The target is the bacterial CRISPR type III-B/RAMP module-associated protein Cmr5.

Target sequence: MTREQRRAKSTFERVSQHQGKEKTWRDQYGGMAHKIPVLVRQAGLAQTLAFVESRGKDPHRMLLADLAKTVELSKDALLKQSREAPLGEYLRLTREVLAVAQWYKRFAQSVLDVEAGAEE

Starting nanobody, numbered sequentially along the chain: QVQLQESGGGLVQAGGSLRLSCAASGRTDGIFNMGWFRQAPGKEREFVAAISWISGSTNYADSVKGRFTISRDNAKNTVYLQMNSLKPEDTAVYYCAANVLDSSLNFRSYWGQGTQVTVSS

Co-folded model of the target and the binder:
Amino acid sequence: MTREQRRAKSTFERVSQHQGKEKTWRDQYGGMAHKIPVLVRQAGLAQTLAFVESRGKDPHRMLLADLAKTVELSKDALLKQSREAPLGEYLRLTREVLAVAQWYKRFAQSVLDVEAGAEE
Amino acid sequence: QVQLQESGGGLVQAGGSLRLSCAASGRTDGIFNMGWFRQAPGKEREFVAAISWISGSTNYADSVKGRFTISRDNAKNTVYLQMNSLKPEDTAVYYCAANVLDSSLNFRSYWGQGTQVTVSS
Repeated sequence: MTREQRRAKSTFERVSQHQGKEKTWRDQYGGMAHKIPVLVRQAGLAQTLAFVESRGKDPHRMLLADLAKTVELSKDALLKQSREAPLGEYLRLTREVLAVAQWYKRFAQSVLDVEAGAEE
Repeated sequence: QVQLQESGGGLVQAGGSLRLSCAASGRTDGIFNMGWFRQAPGKEREFVAAISWISGSTNYADSVKGRFTISRDNAKNTVYLQMNSLKPEDTAVYYCAANVLDSSLNFRSYWGQGTQVTVSS
């Protein structure tokens, strides 16, 4: 099983835990999941994670926690490394988060029925 | 490439129970999640319950928590939905779904034809 297949299966497992949530909750989680890849590319990892955390709603906090677990970190460790890691580690972490975030975006749509542009 | 066969639907009195089954056949080695959705007349299809083929973790819609139980039999590629304390609002067509991620990373969902559950008051 490839690394990318493991990312996809792990992400699916975590996103599917939220299928039973109400539509508003799913829209907030999934709407943010749709935005993370473009935000990281445009504003960088540290600013993107800080933005998502600053939104403060439970679905956004859960998305950060899920994303962190998928890259094998706690939420606090992910946030700390995004602020403090040396450049090489920061760039590696950014690539890892982007790869995983693309799966969160896909499963927000296919598993949670959240389209791009949903109210996050 | 995955075929899903539901069974176990029917007519039942409020407060009663039913057990739905869904057997998967065909190319089942890529399944990583199975579950149930339902659709009442004039309503959008809604999630009911799902179980992971990877971890065995379960997830339920709030409206059925404590009343419905999803389980699996890995040897038979079969998922079950035990529905207890049924209410008239549970009346719907129940659809089995299987989620597959193939080796080319294409996500696909497969659906059964549905089985009617009718709960009379």

All structures and binding effects here are model predictions, and experiments might show something different.

## Step 1: Changes in two loops

The nanobody receives A50->N in CDR2, plus L105->Y and F107->D in CDR3. A50 only grazes target Q19, L105 lies against target E4, Q5 and W103, and the binder's F107 rests on target F12, F107, S110 and V111.

The combination is predicted to impair binding, so the starting design remains the reference, the best design so far. No reliable bound structure emerges. Putting a charge against a largely hydrophobic patch is a plausible cause, though any of the mutations could contribute.

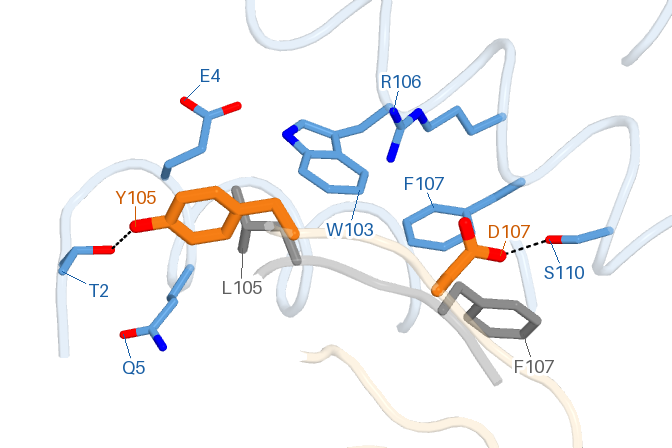
L105->Y and F107->D near target E4, Q5, W103 and F107, with old side chains in gray, new ones in orange and target residues in blue. Here and below, any dashes link polar atoms that lie close in one sampled model; the text follows the consensus of the predictions, so the two can differ.

## Step 2: Tyrosine at 99

N99->Y replaces a small polar CDR3 residue that sits against target F12.

Predicted affinity is much higher, and Y99 joins the reference. The tyrosine touches the same F12, while binder L101 loses contact with target A8. An aromatic ring probably covers the phenylalanine better than a short amide can.

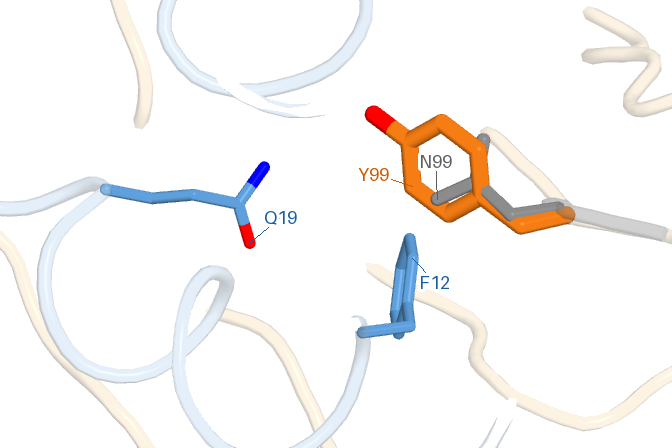
N99->Y beside target F12 and Q19.

## Step 3: Leucine at 99

Y99->L swaps the ring lying on target F12 for a branched aliphatic side chain.

The modelled interaction gets much weaker, and Y99 stays. The leucine variant has no dependable pose to inspect. Hydrophobicity alone seems insufficient here, and tyrosine's flat shape, reach or hydroxyl may matter.

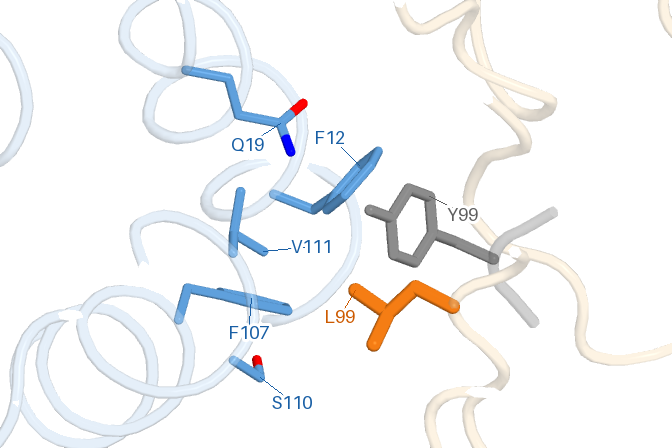
Y99->L with target F12, Q19, F107, S110 and V111.

## Step 4: Leucine at 107

In the reference, the binder's F107 contacts target F12, F107 and S110. The mutation F107->L makes it smaller while keeping it hydrophobic.

This is predicted to improve binding greatly and is carried forward. L107 still meets both target phenylalanines but leaves S110. Binder N33 gains a hydrogen bond to target Q19, while L101 loses contact with target K9, and L105 with target E4 and Q5. Leucine may fit the two rings more comfortably, letting the nanobody settle differently.

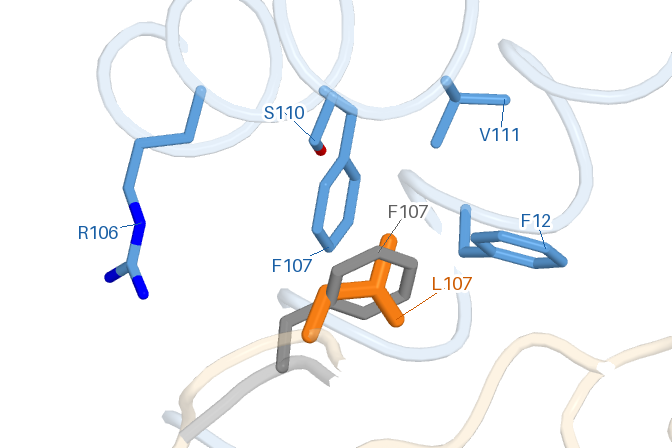
F107->L among target F12, F107, S110 and V111.

## Step 5: Glutamate, serine and histidine

I54->E and N59->S alter CDR2, and Y99->H alters CDR3. I54 touches target K9 and E13, N59 hydrogen-bonds to the target's S16 backbone and leans on Q17, and Y99 covers target F12.

Predicted affinity is lower, and the reference stands. E54 forms a salt bridge with K9, S59 bonds to the Q17 backbone, and H99 stays on F12. The smaller ring may cost more than the salt bridge provides, but the effects cannot be separated.

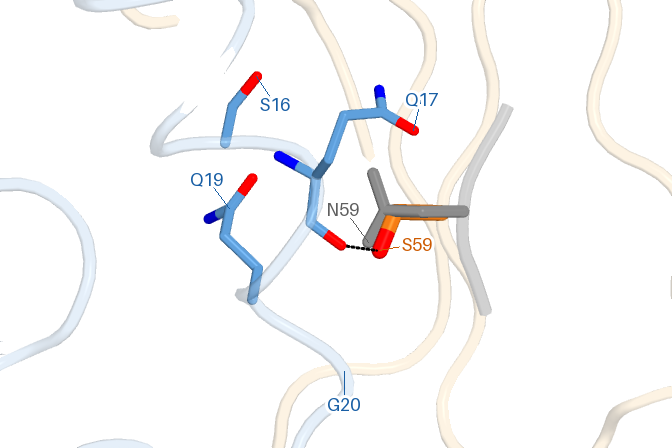
N59->S next to target S16, Q17, Q19 and G20.

## Step 6: Arginine at 107

L107->R puts a long, positively charged side chain where leucine meets target F12 and F107.

The change is predicted to impair binding severely, so L107 is kept. The model cannot place this variant with confidence. Burying a charge against the two rings is probably costly, and arginine may also be too long.

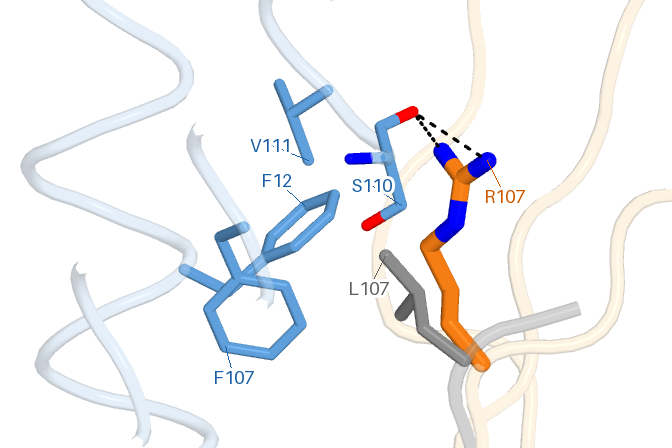
L107->R with target F12, F107, S110 and V111.

## Step 7: Alanine at 52

S52->A removes the CDR2 hydroxyl that hydrogen-bonds to target E13.

The modelled interaction becomes far weaker, and the serine stays. A52 makes no lasting contact. Binder S55 also loses its bond to E13, N33 its bond to target Q19, and I54 its contact with target K9, although L105 regains target E4. The S52 hydroxyl appears to hold this loop on the glutamate, so its removal disturbs nearby contacts too.

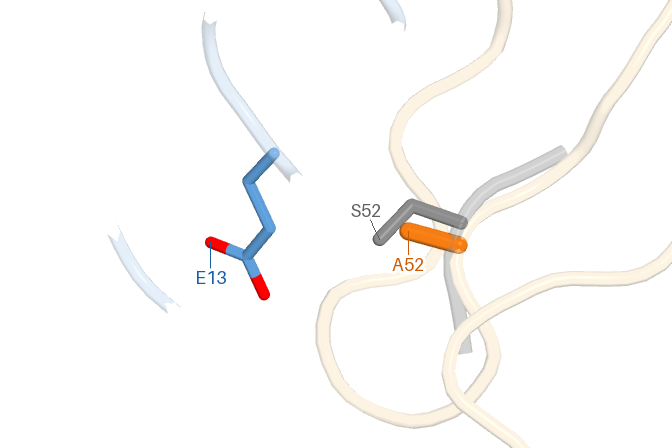
S52->A opposite target E13.

## Step 8: A mutation in each CDR

This step combines N33->I, I54->S and Y99->L. N33, in CDR1, touches target F12 and hydrogen-bonds to Q19. I54 lies on target K9 and E13, and Y99 on F12.

Predicted affinity falls steeply, and none of the mutations is kept. No trustworthy complex is obtained. Y99->L did similar damage alone in step 3 and could be explanation enough, so little can be said about the other two.

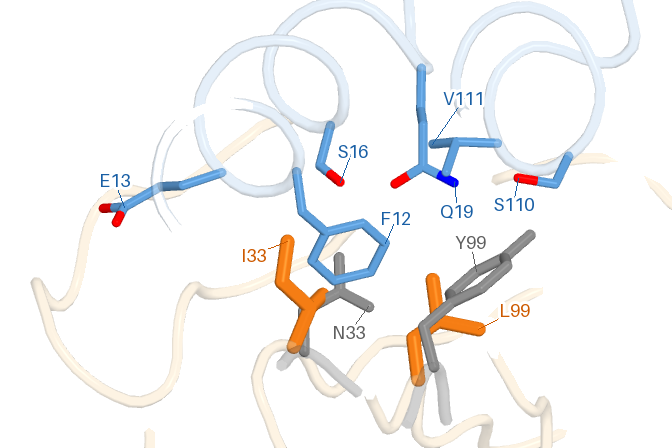
N33->I and Y99->L around target F12, S16 and Q19.

## Step 9: Arginine, methionine and histidine

S55->R, L101->M and L107->H come together. S55 hydrogen-bonds to target E13, L101 brushes target A8 and W103, and L107 sits against target F12 and F107.

The set is predicted to impair binding heavily and is discarded. R55 touches E13 without a hydrogen bond, and M101 reaches target W103 and F107. H107 keeps the target's F107 and bonds to its R106 and S110, but leaves F12. Binder N33 loses its bond to target Q19. The new contacts may be poor compensation for those lost, though no mutation can be singled out.

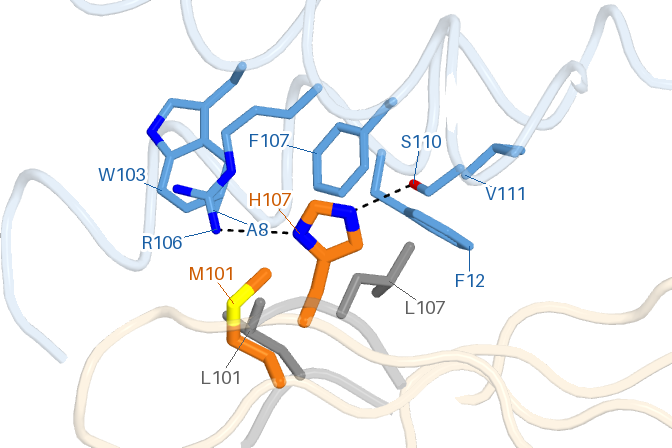
L107->H and L101->M near target F12, W103, R106, F107 and S110.

## Step 10: Threonine at 33

N33->T shortens the CDR1 residue that touches target F12 and hydrogen-bonds to Q19.

Predicted affinity is much lower, so N33 remains. Threonine keeps the F12 contact but loses the Q19 bond, and renewed contacts of binder L105 with target E4 and Q5 do not make up for the change. Asparagine's amide likely has a reach and geometry that the branched threonine lacks.

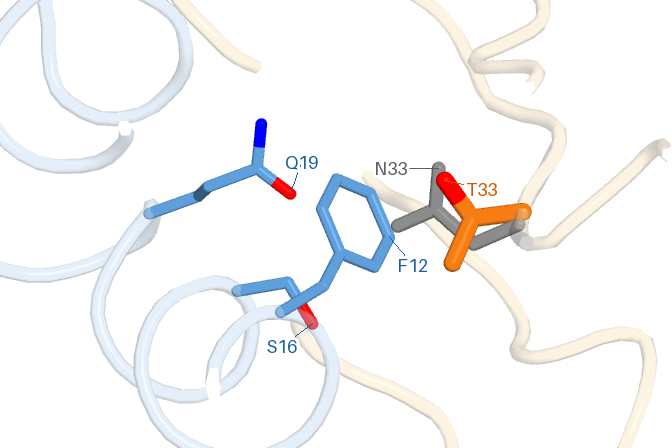
N33->T with target F12, S16 and Q19.

## Step 11: Aspartate at 32

F32, also in CDR1, rests on target K9 and F12. F32->D exchanges its ring for a negative charge.

The modelled interaction is essentially unchanged, and the reference keeps F32. D32 forms a salt bridge with K9 and still touches F12. Binder L101 and L105 gain contacts, while N33 loses its bond to target Q19 and I54 leaves K9. Gains and losses may roughly cancel, and a ring seems unnecessary here.

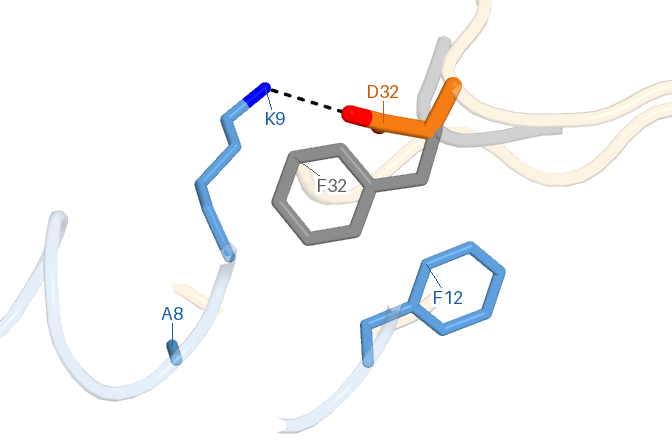
F32->D beside target A8, K9 and F12.

## Step 12: Methionine at 54

I54->M places a more flexible hydrophobic residue where isoleucine contacts target K9 and E13.

Predicted affinity stays about level, so I54 is retained. Methionine touches the same residues. Either side chain can presumably lie along the carbon stems of the lysine and glutamate without needing an exact fit.

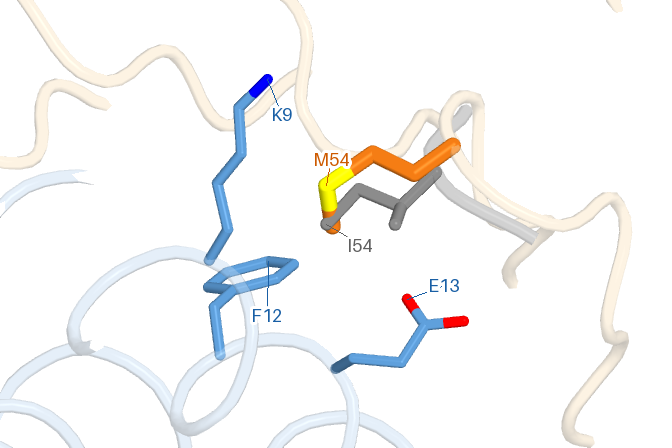
I54->M with target K9, F12 and E13.

## Step 13: Asparagine, arginine and threonine

The mutations are A50->N, S57->R and L107->T. A50 only skims target Q19, and S57 target E13 and Q17, whereas L107 lies against target F12 and F107.

The modelled interaction weakens sharply, leaving the reference as it was. N50 bonds to Q19 and the target's S16 backbone, but binder N33 and N59 lose their bonds to those same partners. R57 leans on Q17, and T107 keeps target F107 while losing F12. The new hydrogen bonds may merely replace existing ones as hydrophobic coverage shrinks.

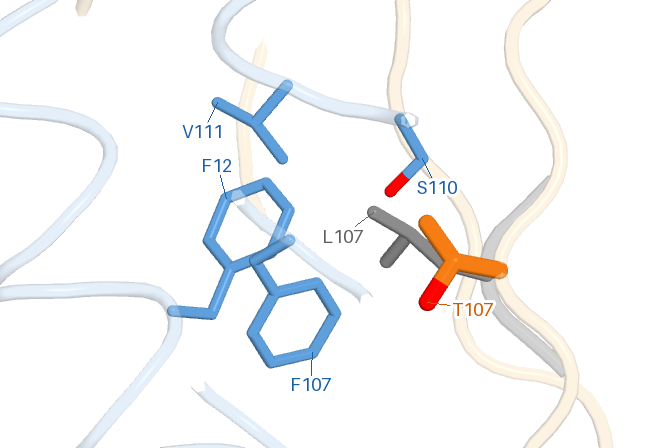
L107->T near target F12, F107, S110 and V111.

## Step 14: Phenylalanine at 105

L105->F enlarges a CDR3 residue that touches target W103 and makes a backbone hydrogen bond with target R106.

This is predicted to impair binding, and L105 stays. F105 preserves both interactions and adds target E4 and Q5, while binder S57 gains a bond to target E13. These contacts do not explain the decline, and a more extensive interface need not be a better one.

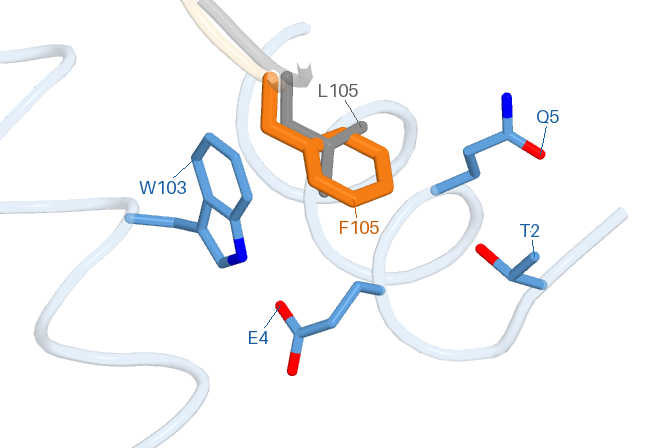
L105->F among target T2, E4, Q5 and W103.

## Step 15: Aspartate, arginine and methionine

This step applies S55->D, N106->R and L107->M. S55 hydrogen-bonds to target E13, N106 has only a glancing contact with target R106, and L107 meets target F12 and F107.

Predicted affinity is far lower, and the set is dropped. D55 puts a negative charge close to E13. The binder's new R106 finds no stable partner, and L105 loses its backbone bond to the target's R106. Since M107 keeps both phenylalanine contacts, charge repulsion is a reasonable suspect, though it is not tested alone.

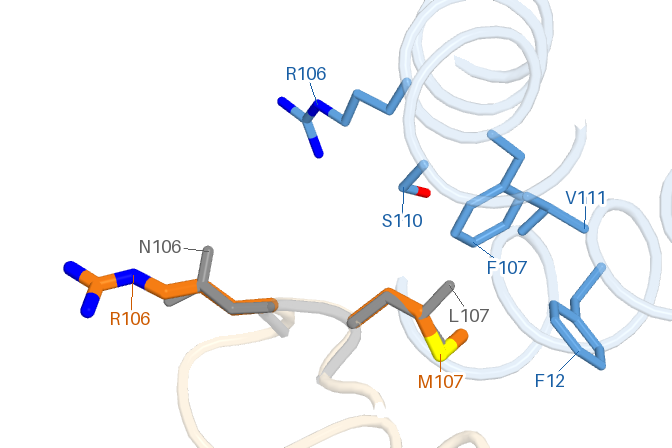
L107->M and N106->R near target F12, R106, F107 and S110.

## Step 16: Lysine at 54

I54->K introduces a positive charge where isoleucine touches both K9 and E13 on the target.

The modelled interaction gets weaker, so the reference is unchanged. K54 lies near the like-charged K9 without pairing with E13, and binder N33 loses its bond to target Q19. Repulsion from K9 would explain why lysine fares worse than the neutral methionine.

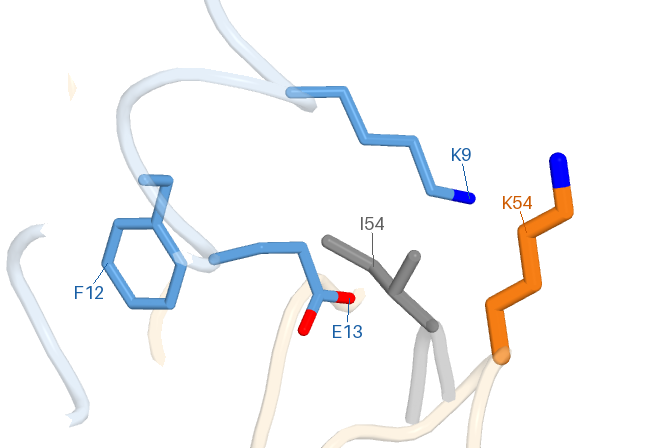
K9, F12 and E13 of the target around I54->K.

## Step 17: Arginine at 99

Y99->R replaces the ring on target F12 with a long side chain ending in a flat, charged group.

The swap is predicted to impair binding, and tyrosine is kept. R99 stays on F12 and adds a hydrogen bond to the target's S110 backbone. Its flat tip may partly imitate a ring, which would explain a milder loss than with leucine, but it seems a poorer partner for F12 than tyrosine.

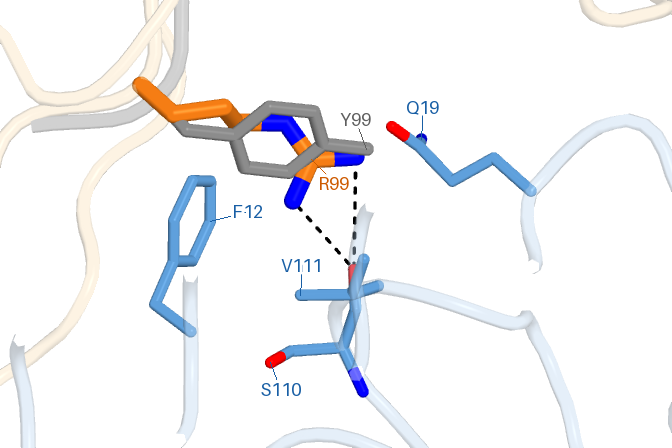
Y99->R with target F12, Q19, S110 and V111.

## Step 18: Leucines and a tyrosine

F32->L in CDR1 is combined with R108->Y and S109->L in CDR3. F32 touches target K9 and F12, while neither R108 nor S109 has a persistent target contact.

Predicted affinity is higher, and all three mutations enter the reference. L32 keeps K9 and F12, and Y108 and L109 still make no steady contact. Binder Y99 gains a hydrogen bond to the target's S110 backbone, L101 reaches target K9 and L105 reaches target E4, while I54 leaves K9. The mutations may reposition CDR3 indirectly, but none can take individual credit.

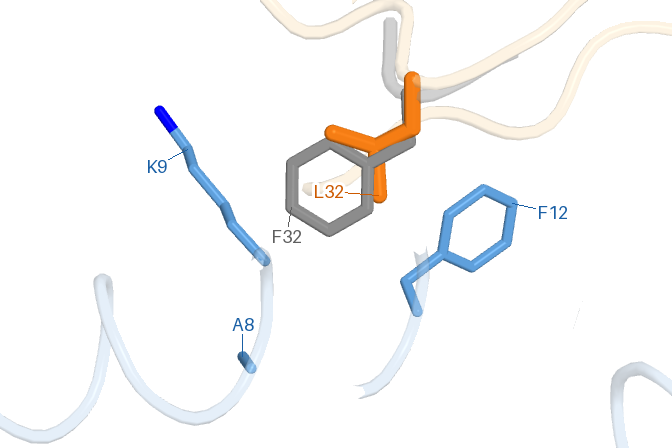
F32->L beside target A8, K9 and F12.

## The resulting design

The best design overall carries F32->L, N99->Y, F107->L, R108->Y and S109->L. Its predicted affinity is much higher than at the start, and its interface is confidently modelled.

Final sequence: QVQLQESGGGLVQAGGSLRLSCAASGRTDGILNMGWFRQAPGKEREFVAAISWISGSTNYADSVKGRFTISRDNAKNTVYLQMNSLKPEDTAVYYCAAYVLDSSLNLYLYWGQGTQVTVSS

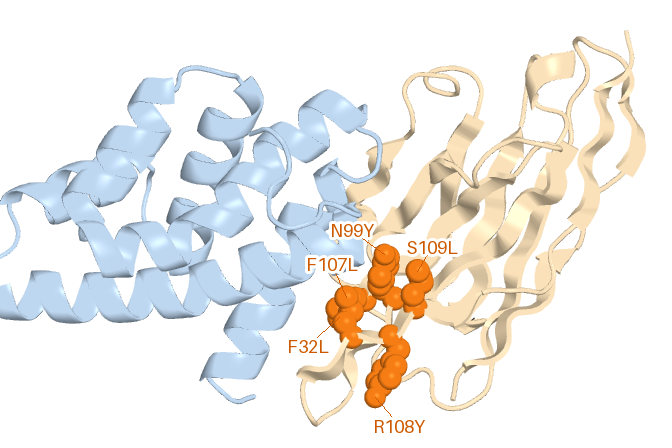
The whole final complex, with the target in pale blue, the binder in pale orange and side chains that differ from the start as orange spheres.

## What Cmr5 wants from a binder

The predictions favor covering the hydrophobic patch around the target's helical F12 and F107. Binder position 99 does best with tyrosine, ahead of arginine and far ahead of asparagine or leucine. Position 107 prefers leucine to phenylalanine. Arginine there is strongly disfavored, and every combination with a polar or charged residue at 107 also fares worse. Near target W103, position 105 prefers leucine to phenylalanine too.

Beside this patch, the predictions favor small, well-placed polar side chains: S52 and S55 on target E13, and N33 on target Q19. Single mutations support S52 and N33, while the case for S55 rests on combinations. Binder F47 and N59 also meet the target around Q17 to G20, but neither is tested alone.

Positions 32 and 54, facing target K9, are more forgiving, accepting aspartate and methionine respectively. Y108 and L109 are favored only as a package with L32. The changes to avoid, by these predictions, are a positive charge beside target K9, probably a negative one beside E13, and trading the fit around F12 for extra polar contacts.